Mutations in a nanobody designed against a Bordetella DUF1508 protein

The target was a DUF1508 domain-containing protein from Bordetella.

Target sequence: MTANTWDFRVQRPTGQDGDWRISYLLVGPDGNEQRIDIQQHYPAAQTAIDEATRLAQIQIADLNGTAPELQAPDSREAPFDQHTRF

Starting nanobody (the binder), numbered sequentially along its chain: EVQLVESGGGLVQPGGSLTLSCAASGFTVSSAVMAWYRQAPGKKRELVAGIFRSGVRLYMDSVKGRFTISRDNAKNSVYLQMNSLRAEDTAVYYCAAIRFRRGSLDQYWGQGTLVTVSS

The two are predicted to dock like this:
Amino acid sequence: MTANTWDFRVQRPTGQDGDWRISYLLVGPDGNEQRIDIQQHYPAAQTAIDEATRLAQIQIADLNGTAPELQAPDSREAPFDQHTRF
Amino acid sequence: EVQLVESGGGLVQPGGSLTLSCAASGFTVSSAVMAWYRQAPGKKRELVAGIFRSGVRLYMDSVKGRFTISRDNAKNSVYLQMNSLRAEDTAVYYCAAIRFRRGSLDQYWGQGTLVTVSS
Repeated sequence: MTANTWDFRVQRPTGQDGDWRISYLLVGPDGNEQRIDIQQHYPAAQTAIDEATRLAQIQIADLNGTAPELQAPDSREAPFDQHTRF
Repeated sequence: EVQLVESGGGLVQPGGSLTLSCAASGFTVSSAVMAWYRQAPGKKRELVAGIFRSGVRLYMDSVKGRFTISRDNAKNSVYLQMNSLRAEDTAVYYCAAIRFRRGSLDQYWGQGTLVTVSS
């Protein structure tokens, strides 16, 4: 697989117990970064991290919705499937 | 303003079929990732099926070949056709939408519709 796929980096959650916010950076194939602010608030920092990771993987899968590499020789399901498990 | 309203749940015998509907308002279903989740008593909510903006579909392994997700843009609705139902499919089913906007992400959930599979 080449390095021209979408990627993400989850940012440190901000806030306090009972009211955490979080964002992630969406990294395009050209290396450009776009910050994505998640509009939901979370009761715990770890919950915010887990949800941001799940949502970012959904966005990446959606951006590559017809891309064969999500179904390519590595045979991995779209990240969406991998992260609906606990 | 965004609303997702599920319908079509009910009591059905094993081997039976049901069609769940999710009517959306406040956004266009083709502009979002749409999904069905379910939650059985005492269990975590789990993805059942999803449909991406491109129309690509995905399913959890246990429902592949039995369930079909579809999208009707004219009715702004998403459907889950459930065939060959089993007792383990008993759960509250939720419609979900994930909207990707410039610089932000919003996630919406419906209120749920109960499916009971029982002999």

All structures were predicted and all outcomes were computed from them; nothing was measured.

(1) The mutation S104→G, in binder CDR3, was predicted to impair binding severely. Serine had rested against target Q39, whereas the mutant could not be placed reliably on the target. The flanking binder residues, G103 and L105, formed backbone hydrogen bonds with the target, so a second consecutive glycine may have made this stretch too flexible. The starting design remained the parent sequence.

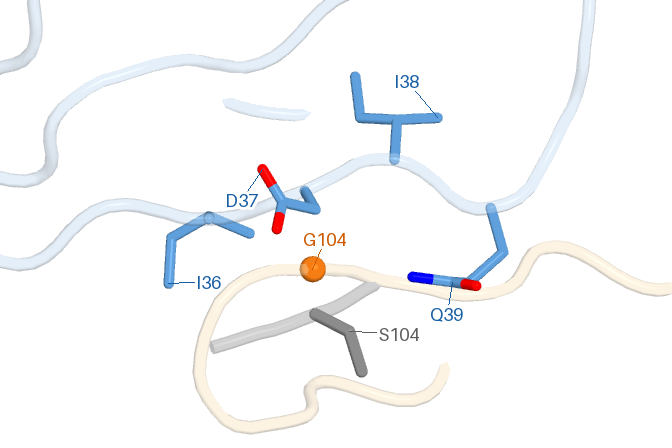
S104→G laid onto the parent pose, with the old side chain in gray, the new residue in orange and target I36, D37, I38 and Q39 in blue. The close-ups each come from a single predicted structure, whose polar contacts are dashed; only those that persist from model to model count as bonds in the text.

(2) The CDR3 mutant F100→N was far inferior by the score and was discarded. Phenylalanine had packed against I58, Q59 and D62 on a target helix, and with asparagine no dependable pose emerged. A small polar amide probably could not cover the surface occupied by the ring.

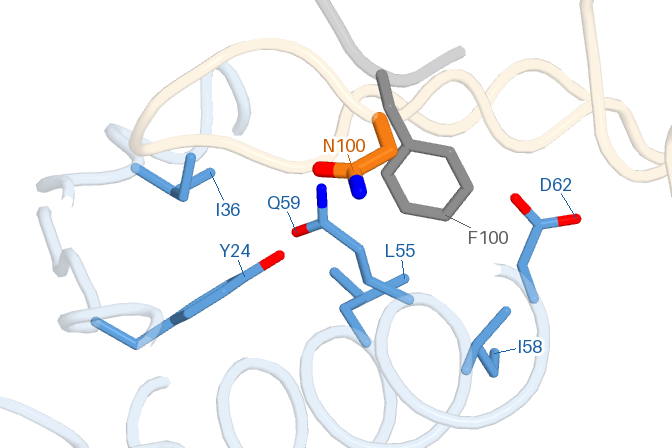
F100→N laid onto the parent pose, with target Y24, I36, L55, I58, Q59 and D62.

(3) In binder CDR2, F52→Y was predicted to improve binding. Tyrosine lay against target A61 and D62, as phenylalanine had, while the pose shifted and binder F100 lost contact with target I58. A hydroxylated ring may suit this partly polar site, although the contacts did not explain the gain. This mutant became the parent sequence.

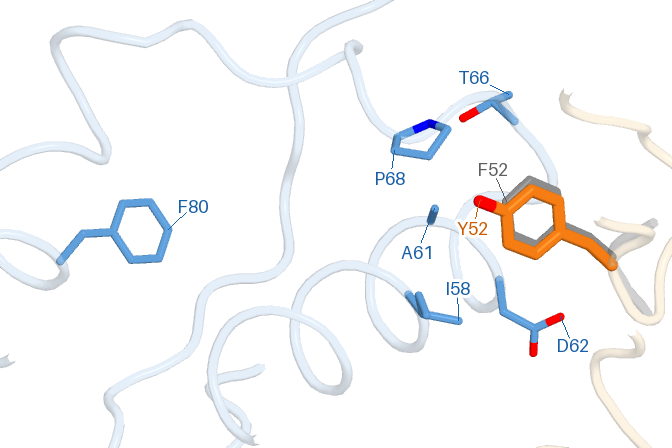
F52→Y with target I58, A61, D62, T66, P68 and F80.

(4) With F100→L, the binder was inferior by the score, and phenylalanine was retained. Leucine kept the contact with target Q59 but exchanged target D62 for I36. The pose moved, bringing binder Y37, Y52 and V56 against target R54, I58 and A67, respectively. These additions apparently did not compensate for replacing a broad ring with a smaller, branched side chain.

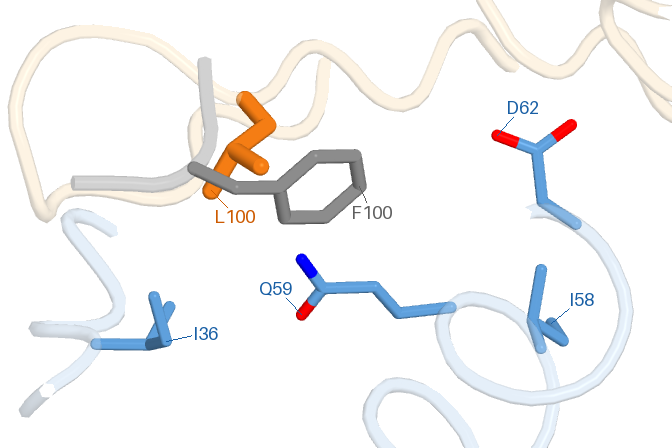
F100→L with target I36, I58, Q59 and D62.

(5) The paired CDR3 mutations I98→L and G103→E were predicted to impair binding, and neither was kept. Leucine still packed against target L55 and I58, and glutamate preserved the backbone hydrogen bond to target D37. The pose shifted, and binder F100 regained target I58. The contacts gave no clear reason for the decline, which could not be assigned to either mutation.

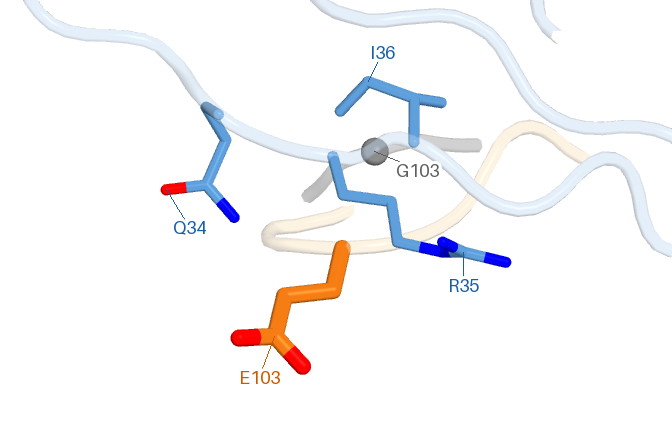
G103→E with target Q34, R35 and I36, the parent binder laid onto the new pose.

(6) Q107→K, late in CDR3, gave a mutant that was far inferior by the score. Glutamine had made a hydrogen bond to target R54 and a backbone hydrogen bond to target Q40, but the lysine mutant had no convincing placement. Repulsion between lysine and the positively charged target R54 was a plausible cause. The parent sequence was unchanged.

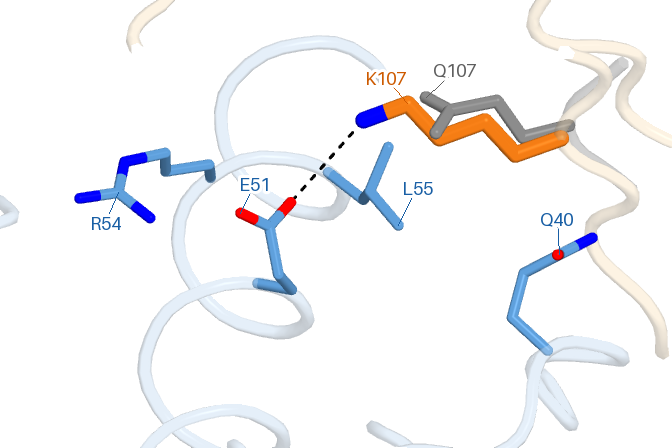
Q107→K with target Q40, E51, R54 and L55.

(7) Q107→L, at the same position, gave a mutant that was superior by the score. Leucine gave up the hydrogen bonds of glutamine and packed against target Q40. In the shifted pose, binder K44 formed a salt bridge with target D50, and binder Y52 and L105 reached target I58 and I38, respectively. Binder Y37 lost its hydrogen bond to target R54, while binder I98 and D106 parted from target I58 and Q39. Nonpolar packing and the new salt bridge may have outweighed these losses. L107 was carried forward with Y52.

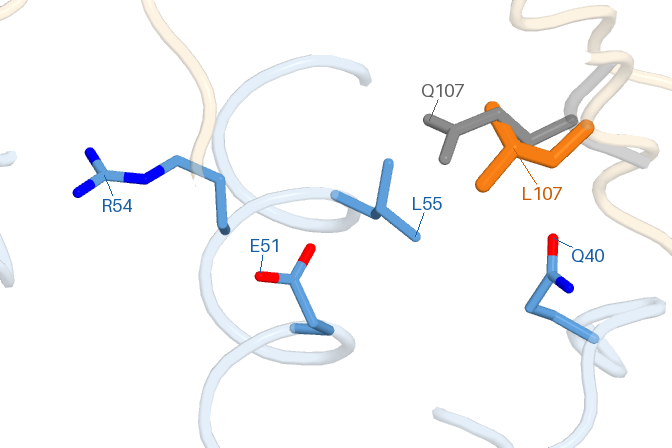
Q107→L with target Q40, E51, R54 and L55.

(8) On this parent sequence, F100→L was predicted to impair binding strongly and was rejected. The ring had here touched target I58, Q59 and D62, whereas leucine touched target I36 and Q59. Although binder I98 recovered its contact with target I58, the result suggested that hydrophobicity alone was insufficient at binder position 100 and that reach along the helix mattered.

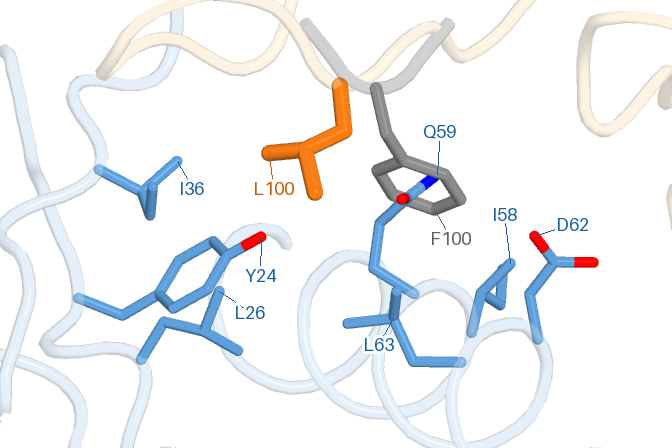
F100→L with target Y24, L26, I36, I58, Q59, D62 and L63.

(9) Together, L58→F in CDR2 and R102→G in CDR3 were predicted to improve binding. Binder L58 had lacked a consistent partner, but the larger phenylalanine reached target I58. Binder R102 had only grazed target Q34, and glycine made a backbone hydrogen bond to it, perhaps because the loop could turn more freely. Binder I98 also regained target I58, and binder S104 went from packing against target Q39 to hydrogen bonding with it. The contributions of the two mutations were not separated, and both joined Y52 and L107 in the parent sequence.

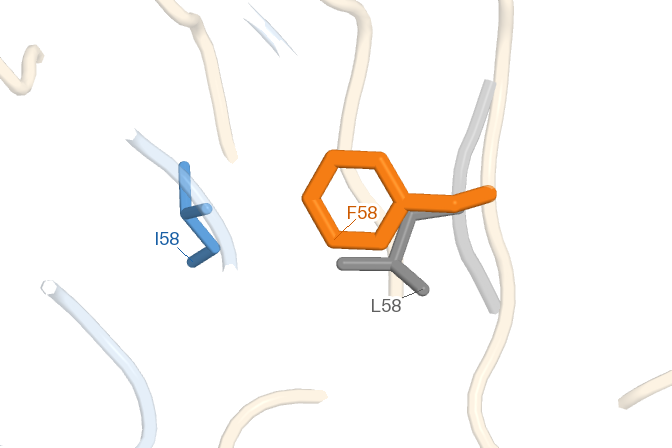
Binder L58→F with target I58.

(10) The mutant combining V33→L in CDR1 with the reversion F58→L was inferior by the score. Valine had packed against target I58 and D62, but the bulkier L33 only brushed target I58. Binder residue 58 moved from target I58 to P68 and L70. As the pose shifted, binder Y52 left target A61, met target P68 and hydrogen bonded to the backbone of target I58. Binder R53 lost its packing and backbone hydrogen bond with target D62. A poorer fit around that residue may explain the result, though either mutation could have been responsible. Both were dropped.

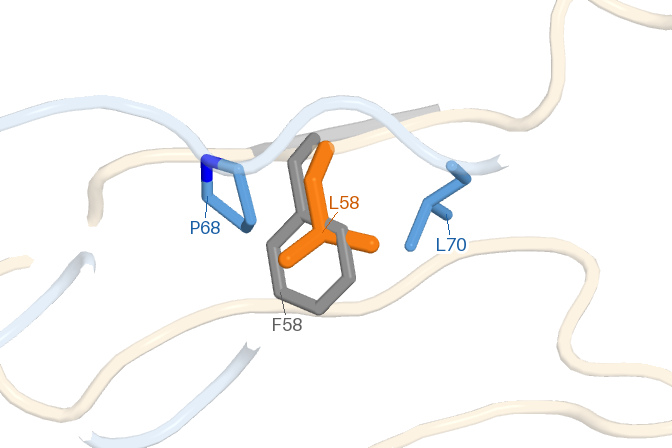
F58→L with target P68 and L70, the parent binder laid onto the new pose.

(11) S54→Q in binder CDR2 left predicted binding essentially unchanged. Serine had touched target G65, while glutamine found no lasting partner in a shifted pose. The serine contact therefore appeared to contribute little. The parent sequence kept S54.

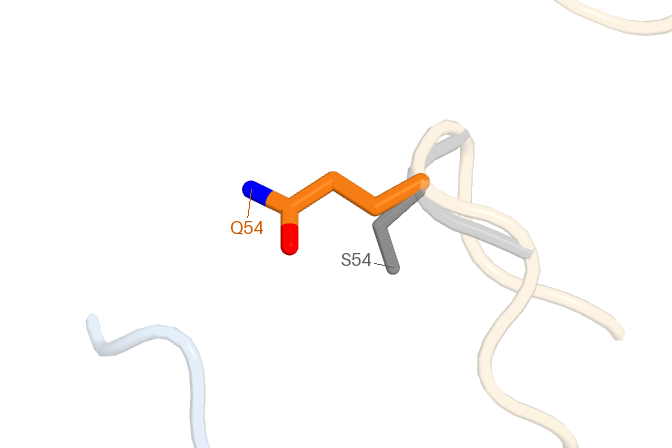
S54→Q, with the parent binder laid onto the new pose and no target residue near enough to draw.

(12) The CDR3 mutant G103→D was comparable to the parent sequence by the score and was not adopted. The backbone hydrogen bond to target D37 persisted, and only the contact between binder S54 and target G65 disappeared. Binder position 103 evidently did not require glycine, probably because it engaged the target through its main chain.

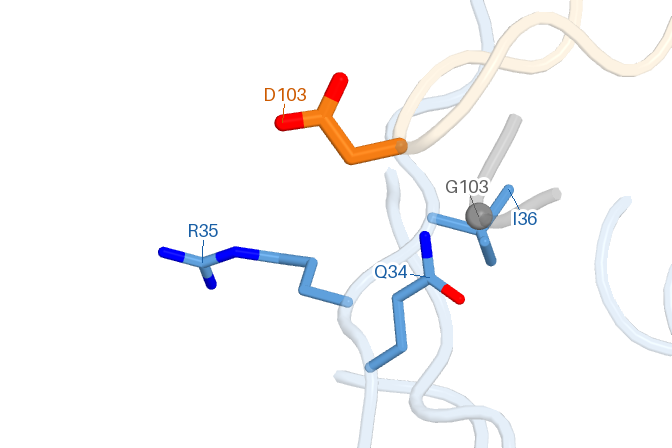
G103→D with target Q34, R35 and I36.

(13) Combining G103→H with L107→T was predicted to impair binding greatly. Histidine kept the backbone bond to target D37 and added packing against target Q34, but threonine scarcely reached target Q40, where leucine had packed. Binder S104 and D106 gained packing against target Q39, while binder S54, I98 and F100 lost target G65, I58 and D62, respectively. The shorter, more polar threonine may have loosened the interface, although an effect of histidine could not be excluded. Neither mutation was retained.

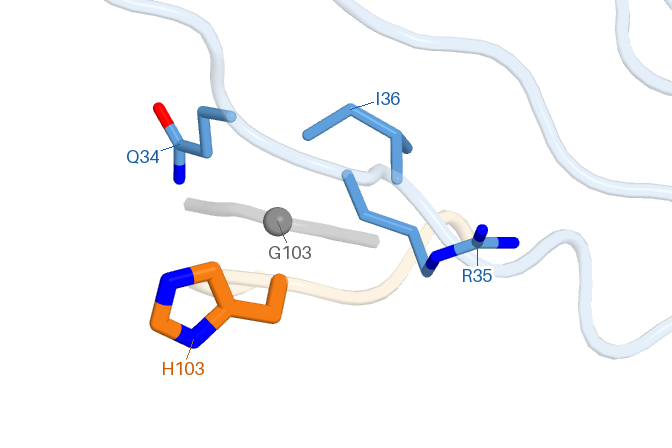
G103→H with target Q34, R35 and I36.

(14) With G103→L and L105→R, the binder was far inferior by the score, and the parent sequence stood. Binder L105 had packed among target Y24, I38 and L55 and paired its backbone with target D37 and Q39, while binder G103 had also bonded to target D37. The mutant yielded no trustworthy pose. Placing a charged arginine in that hydrophobic site was the likelier cause, but neither mutation was examined alone.

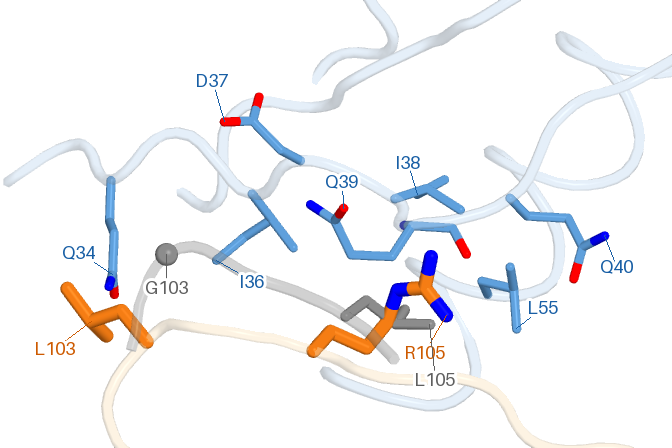
L105→R and G103→L laid onto the parent pose, with target Q34, I36, D37, I38, Q39, Q40 and L55.

(15) R101→S in CDR3 made no appreciable difference to predicted binding and was not carried forward. Neither side chain engaged the target consistently, which probably explained the tolerance. Elsewhere, binder D106 gained a contact with target Q39, and binder F100 lost its contact with target D62.

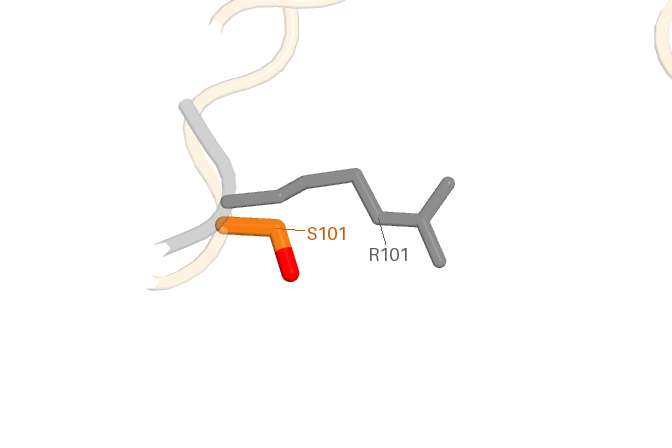
R101→S, with the parent binder laid onto the new pose and no target residue near enough to draw.

(16) Introduced into the parent sequence carrying F58 and G102, F100→L was far inferior by the score and was discarded. Leucine again contacted target I36 and Q59 in place of Q59 and D62. The pose shifted, and binder I98 lost target I58. Because the R101→S mutant had lost the same D62 contact without penalty, the size and shape of the ring probably mattered more than that single contact.

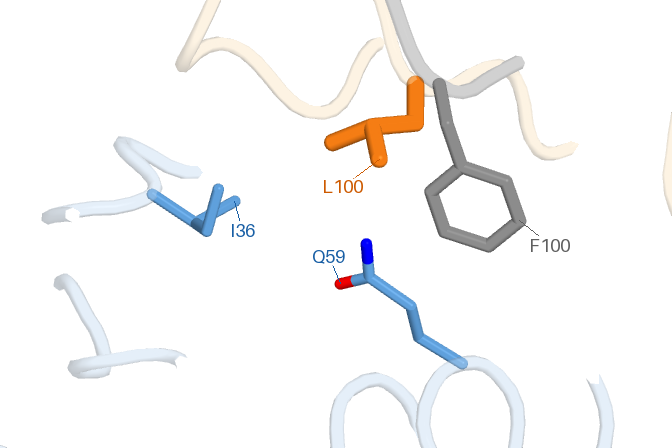
F100→L with target I36 and Q59, the parent binder laid onto the new pose.

The best design was mutant 9, which carried F52→Y, L58→F, R102→G and Q107→L. It was far superior to the starting design by the score, and its interface was predicted with confidence.

Final sequence: EVQLVESGGGLVQPGGSLTLSCAASGFTVSSAVMAWYRQAPGKKRELVAGIYRSGVRFYMDSVKGRFTISRDNAKNSVYLQMNSLRAEDTAVYYCAAIRFRGGSLDLYWGQGTLVTVSS

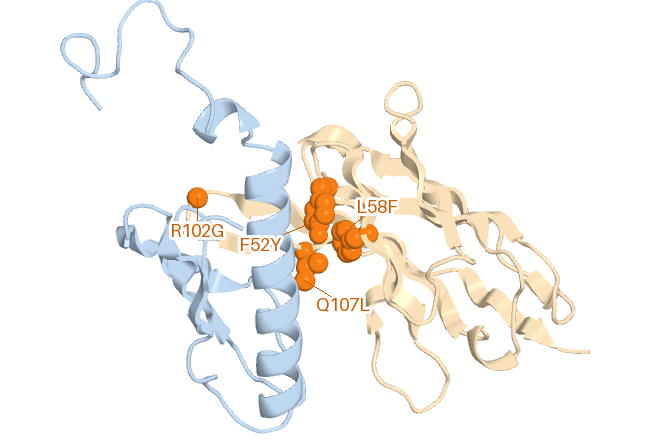
The final complex, with the target in pale blue, the binder in pale orange and the side chains that differ from the start as orange spheres.

Overall, the predictions favored a binder that paired its CDR3 backbone with a target strand and covered the nearby helix with hydrophobic side chains. Binder G103 and L105 supplied the pairing at target D37 and Q39, with the leucine side chain set among target Y24, I38 and L55. On either side, binder G102, S104 and W109 hydrogen bonded to target Q34, Q39 and Q40, respectively. Leucine was preferred to glutamine at binder position 107, against target Q40.

Along the helix, from target L55 to D62, the favored binder had phenylalanine at position 100 and tyrosine at 52. Binder V33, F58 and I98 converged on target I58, although these positions, like 102, were varied only in double mutants. Binder R53 and K44 added salt bridges to target D62 and D50.

The predictions disfavored smaller, nonaromatic residues at binder position 100, glycine at 104 and lysine at 107. Less certainly, the double mutants argued against arginine at 105, threonine at 107 and leucine at 33. Binder positions 54, 101 and 103 tolerated the single mutations tried, without predicted gain.